Interviewer: The target is a BLUF domain-containing protein from Marinicauda: MTVPLKCVLYVSRSLIPAEREEFREQISEIMAQCDRNNRADDITGALAYDRGRFFQYVEGPADAIDALVARLFDDPRHKRVTIRADEPVATRLFPDWSMVLLNITAAPVPGYATADLEALSPGDLVARLQRAAAEDAILAVARRPGARD

The starting minibinder is: LKELFDFLEEQTPKELREIHKEFVRENYSDDPELAERVARQVDKYKDEDILFYFEMFVEVMNQ

Backbone model:
Amino acid sequence: MTVPLKCVLYVSRSLIPAEREEFREQISEIMAQCDRNNRADDITGALAYDRGRFFQYVEGPADAIDALVARLFDDPRHKRVTIRADEPVATRLFPDWSMVLLNITAAPVPGYATADLEALSPGDLVARLQRAAAEDAILAVARRPGARD
Amino acid sequence: LKELFDFLEEQTPKELREIHKEFVRENYSDDPELAERVARQVDKYKDEDILFYFEMFVEVMNQ
């Protein structure tokens, strides 16, 4: 029986112009969330950071993704989260790792020269993540628990 | 971990880039192809971004 899959693309803000310590705490919390999600729920995805915002795309079993979304809004540690997409999907876009950190700060899209990545449509953001992965713009990976050796 | 980050803040961009690549190769020593893919990204960072991306890498590896 095929398990229904969903994806969520969401944006969270870094706290006010982060001092390095606050920035590191925020990354550590995001990574701990990724590890918990992947260990329990078979969630994979991608993460990017740009100009004070984290862009996260997660995919996995629909019930697991719905639970993740509910937890995002209940967790006081998740500051100013905006859901950009929440959709069923046929296949995973980032199946190889529990999280892949991607460099998506390539040249600005024409017409968006002064806007940050939040001005892009959800589809354009996902396309940038996919392009970065295809071009090996990988900054780090976390492997799926139990997926190897 | 605070001590590592304090140490990194004292290094020049050139030193940070080499230290970062060493960490990449050590942390992905079981997959040299992946290690070199990530190391090539380190070479592409602007000097002003190197410390930021290195700190992100360290946090990812500490999970």

Designer: Every structure and outcome here is a structural model's prediction, plausible but untested by experiment.

Interviewer: What happens with Q41A and Q63N in the binder?

Designer: Predicted affinity increases. In helix 3, Ala41 keeps glutamine's contact with target Ala137 but loses Leu139. At the binder's tip, Gln63 lay against target Met31 and Ala32; the shorter Asn63 hydrogen-bonds to target Ser28, through both side chain and backbone. Those bonds may help, though either replacement could be responsible. This variant becomes the current lead.

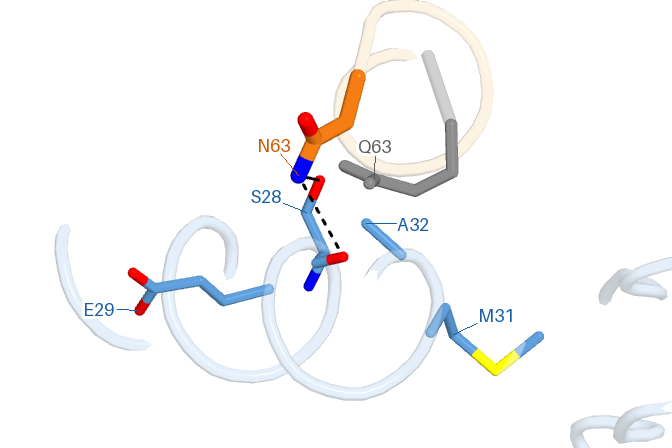
Q63N near target Ser28, Met31 and Ala32, with the old side chain gray, the new one orange and target residues blue. Here and below, any dashes link polar atoms that lie close in one sampled model; the discussion ignores those that don't recur across predictions.

Interviewer: What about V38M with E55Y?

Designer: That ranks worse, and the model cannot place the binder reliably. In the current lead, Val38 of helix 3 touches target Ile138, and Glu55 of helix 4 forms a salt bridge with target Arg24. Methionine may be too long, and tyrosine lacks the complementary charge.

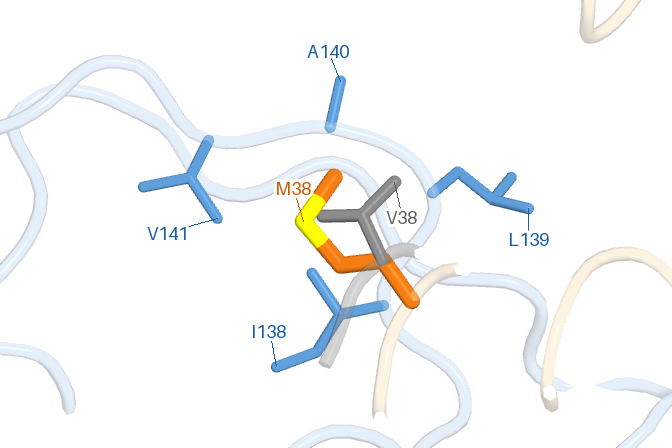
V38M beside target Ile138 through Val141.

Interviewer: And D30E with V60S?

Designer: The pair is predicted to impair binding, again leaving the placement uncertain. The binder's loop residue Asp30 pairs with target Arg143, while Val60 in helix 4 rests against target Ser28 and Met31. Glutamate retains the charge, so I suspect the loss of valine's nonpolar surface.

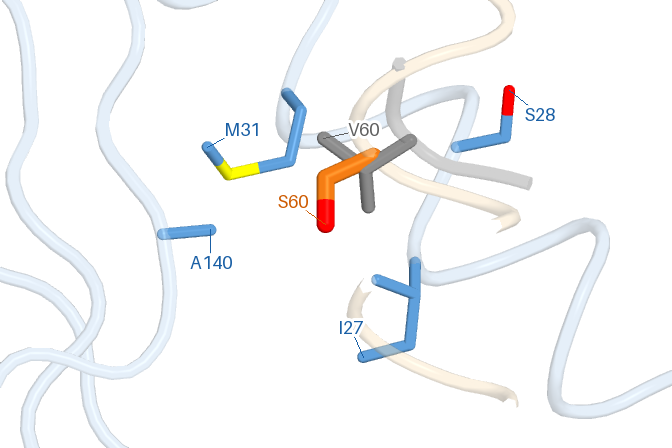
V60S among target Ile27, Ser28, Met31 and Ala140.

Interviewer: How do V60M and M61A fare, near the end of helix 4?

Designer: They are inferior by the score. The binder docks differently, with Met60 reaching target Ile30, Met31, Cys34, Met99 and Leu101. Ala61 meets target Ile30, whereas Met61 only grazed Ala140 and Val141. The longer side chain at 60 finds nonpolar partners, but perhaps at the expense of the overall fit.

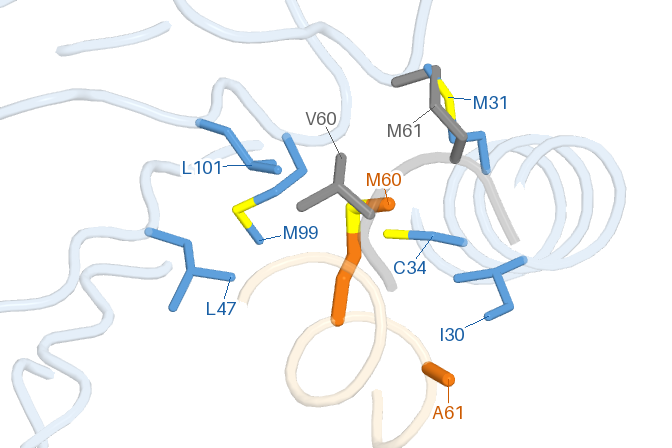
V60M and M61A near target Ile30, Met31 and Met99, with the old binder laid onto the new pose.

Interviewer: What of F52L and E55R, in the same helix?

Designer: Predicted affinity decreases. Leu52 keeps phenylalanine's contact with target Phe23 and trades Ala18 for Tyr49. Arg55 puts a positive charge beside target Arg24, where glutamate made a salt bridge. Repulsion is the likelier cause, although the replacements are not separated.

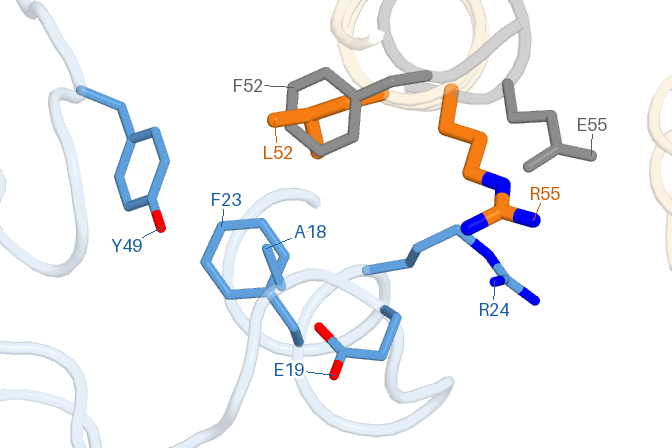
E55R and F52L near target Phe23, Arg24 and Tyr49.

Interviewer: Suppose D30E is paired with Y45F.

Designer: The ranking is essentially unchanged, so the current lead stays. Glu30 gives up the salt bridge to target Arg143, touching Pro145 and approaching the like-charged Asp149. In the loop before helix 4, Phe45 touches target Leu139 as tyrosine did. Neither that bridge nor the hydroxyl seems essential here, which casts further suspicion on V60S earlier.

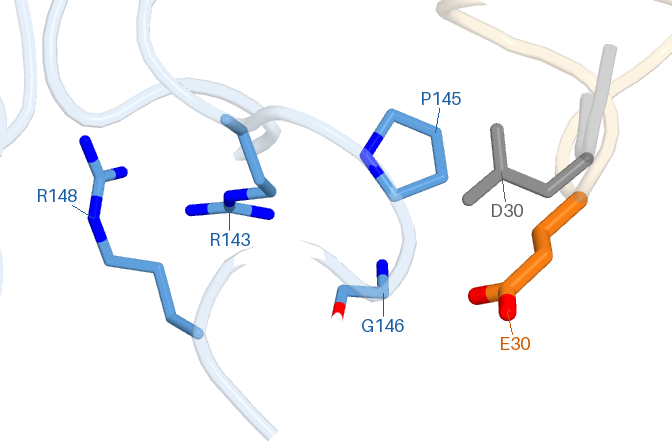
D30E near target Arg143, Pro145 and Arg148.

Interviewer: What do H20Y and Y45T do?

Designer: Together they are predicted to improve binding, and both enter the current lead. His20 in helix 2 had no stable partner; Tyr20 lies against target Leu139 and hydrogen-bonds to its backbone. The smaller Thr45 only brushes Leu139 and Asn103, perhaps making room for it. The binder shifts, and its Glu9 gains a salt bridge with target Arg24.

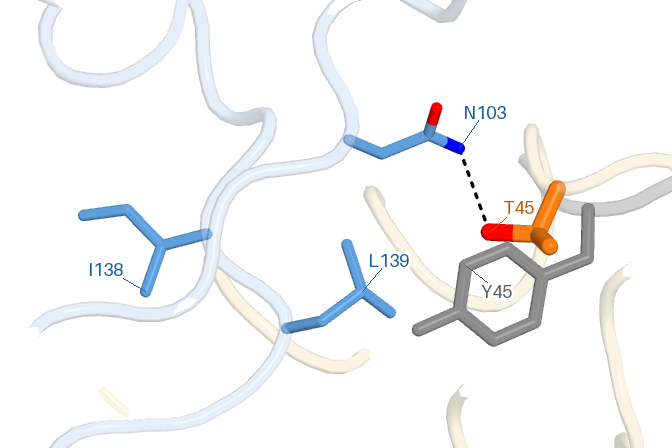
Y45T beside target Asn103, Ile138 and Leu139.

Interviewer: And D30E with T45F on this background?

Designer: This variant ranks far worse. Glu30 loses aspartate's salt bridges to target Arg143 and Arg148. Phe45 settles against target Leu139, and binder Tyr20 loses its backbone bond there. These same residues at 30 and 45 were tolerated before Tyr20 arrived, so the two rings may be competing for space.

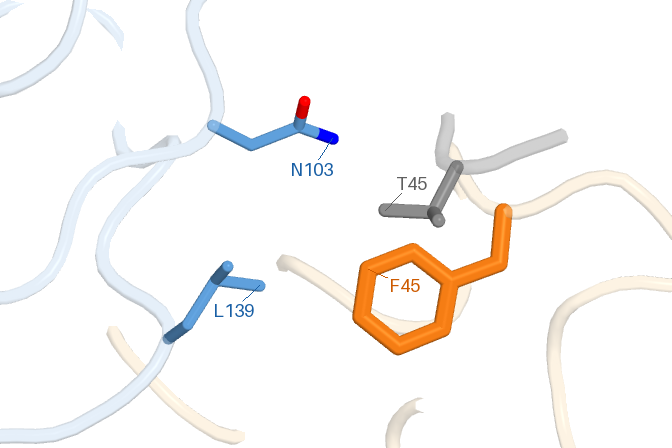
T45F beside target Asn103 and Leu139.

Interviewer: What comes of E9H and F57I?

Designer: Predicted affinity decreases sharply. In helix 1, His9 hydrogen-bonds to target Arg20 but forfeits glutamate's salt bridge with Arg24, and binder Glu55 loses its bridge to Arg24 too. In helix 4, Ile57 still touches target Ala140, without phenylalanine's broad ring. Either the charge or the shape could matter.

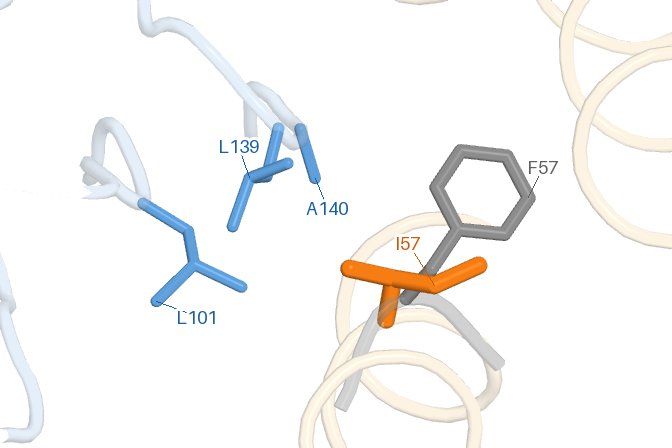
F57I near target Leu101, Leu139 and Ala140.

Interviewer: How about R37N and V38E in helix 3?

Designer: They are far inferior by the score, and no dependable docking emerges. In the current lead, Arg37 pairs with target Asp136 and hydrogen-bonds to the Ala133 backbone, while Val38 covers target Ile138 and Leu139. Asparagine lacks arginine's reach and charge, and glutamate would bring a charge to a nonpolar patch.

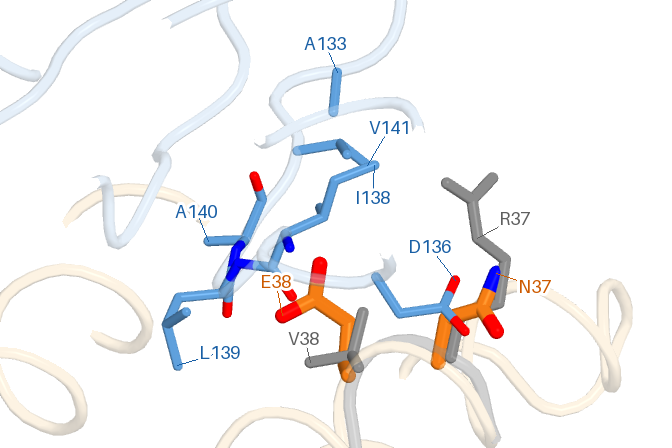
R37N and V38E near target Asp136, Ile138 and Leu139, with the variant laid onto the earlier design's pose.

Interviewer: And F5W with R40T?

Designer: Predicted binding holds about level, and neither is kept. Trp5 in helix 1 lies against target Arg24, as phenylalanine did. Thr40 in helix 3 drops arginine's salt bridge to target Asp136, which may be dispensable because binder Arg37 also pairs with it.

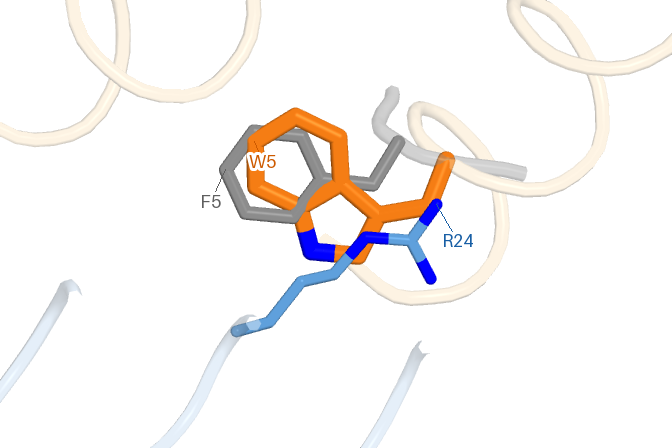
F5W beside target Arg24.

Interviewer: What is the effect of Y28F and D30N?

Designer: They are predicted to impair binding. Phe28 in helix 2 still touches target Val141, but without the hydroxyl it cannot hydrogen-bond to that backbone, and it loses contact with Arg143. Neutral Asn30 abandons the bridges to target Arg143 and Arg148. Both losses could contribute.

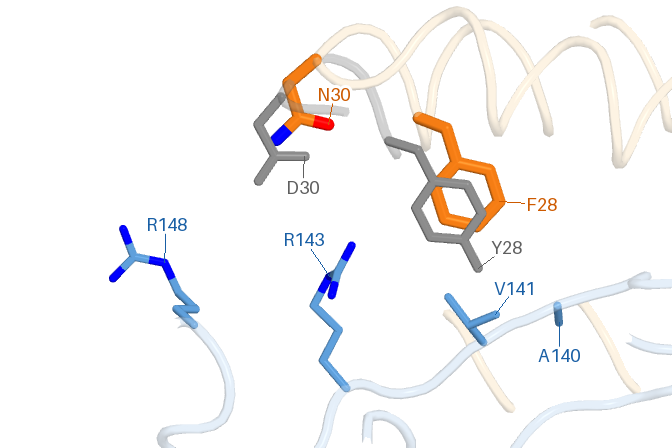
Y28F and D30N near target Val141, Arg143 and Arg148.

Interviewer: What about T45Y with Y53W?

Designer: The result ranks much worse. Tyr45 leans on target Leu139, and binder Tyr20 again loses its backbone bond, consistent with crowding. In helix 4, Tyr53 touched target Leu101, Asn103 and Leu139; the bulkier Trp53 retains only Leu139, suggesting a poorer fit.

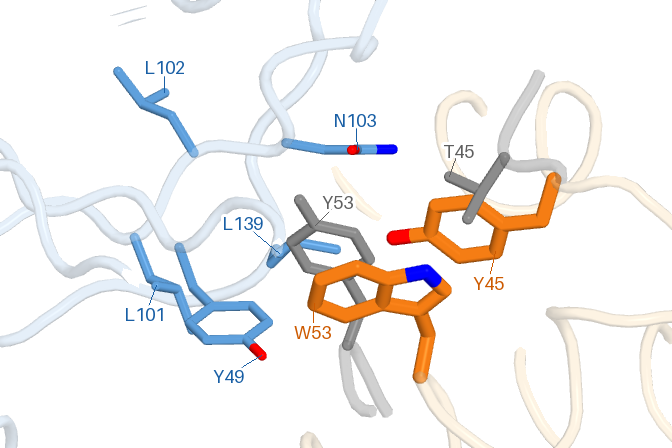
Y53W and T45Y near target Leu101, Asn103 and Leu139.

Interviewer: And R37K with N63Q?

Designer: By the score it is roughly a tie, and the current lead stands. Lys37 touches target Asp136 without arginine's salt bridge or its bond to Ala133. Gln63 skims target Met31 and Ala32, whereas Asn63 now rests against Asp35. The contacts do not explain why those losses cost so little.

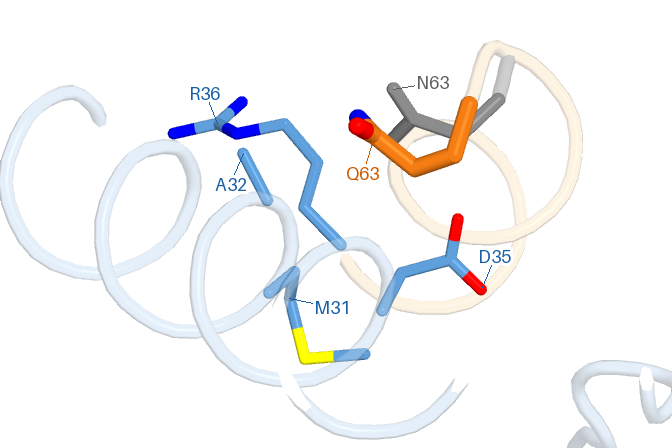
N63Q near target Met31, Ala32 and Asp35.

Interviewer: How do D30W and F52I turn out?

Designer: The variant is superior by the score and becomes the current lead. Trp30 exchanges the salt bridges for contact with target Trp97 and Arg143, both plausible partners for a large ring. Ile52 keeps phenylalanine's contacts with target Phe23 and Tyr49. Binder Asp6 also gains a bridge to target Arg24, and binder Tyr53 a bond to the Tyr49 backbone. The credit cannot be divided.

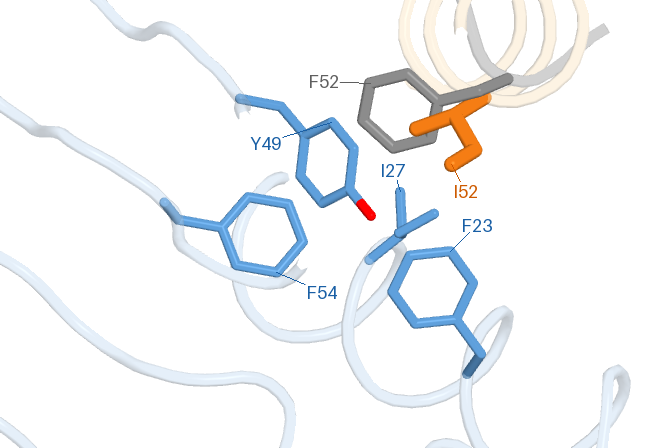
F52I among target Phe23, Ile27, Tyr49 and Phe54.

Interviewer: What happens with F5Q and F57V?

Designer: Predicted affinity decreases steeply. Gln5 preserves the contact and backbone hydrogen bond with target Arg24, and Val57 still touches target Ala140, though binder Tyr53 loses a bond to the target's Leu102 backbone. The contacts explain little, but both variants that shrink Phe57 do badly, hinting that its ring matters.

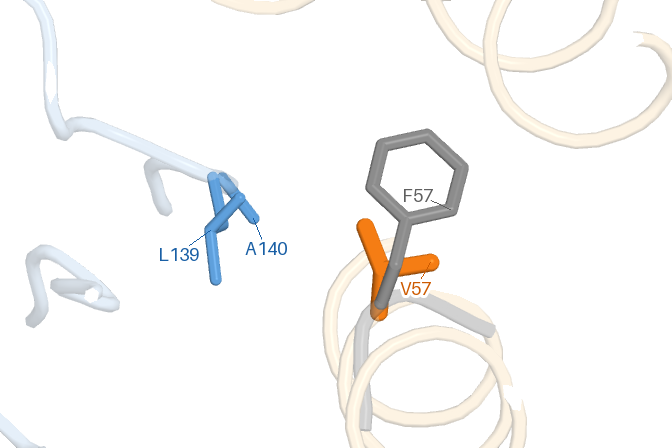
F57V beside target Leu139 and Ala140.

Interviewer: Which design is best overall?

Designer: The one carrying H20Y, D30W, Q41A, Y45T, F52I and Q63N. It ranks far better than the start, and its interface is predicted with confidence.

Its sequence is: LKELFDFLEEQTPKELREIYKEFVRENYSWDPELAERVARAVDKTKDEDILIYFEMFVEVMNN

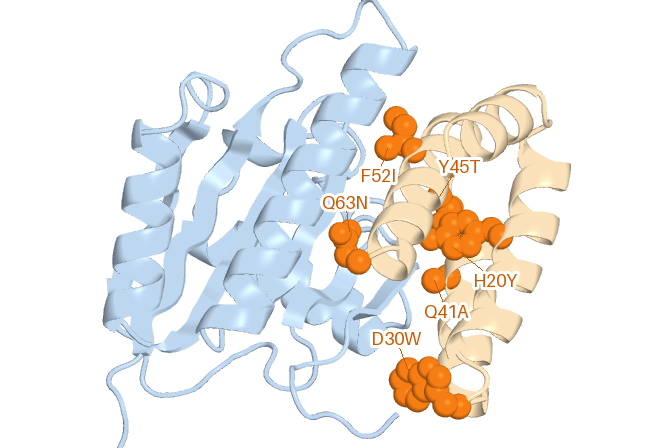
The final complex, with the target pale blue, the binder pale orange and side chains that differ from the start as orange spheres.

Interviewer: What does this target want from a binder?

Designer: The predictions favor a nonpolar face on helix 4: Ile52 against target Phe23 and Tyr49, Met56 against Ile27 and Leu101, Phe57 against Ala140, and Val60 against Met31 and Met99. They favor tyrosines at binder positions 20, 28 and 53, hydrogen-bonding to the target's backbone, with a compact nonpolar Val38 over target Ile138 and Leu139.

At the edges, they favor acidic residues at binder positions 6, 9 and 55 facing target Arg20 and Arg24, a basic residue at 37 near target Asp136, and tryptophan at 30 beside target Trp97.

They disfavor variants with a ring at 45 alongside Tyr20, a positive charge at 55, a longer or charged residue at 38, a smaller one at 57, or a polar or longer one at 60. Since the replacements come in pairs, each individual preference remains an inference.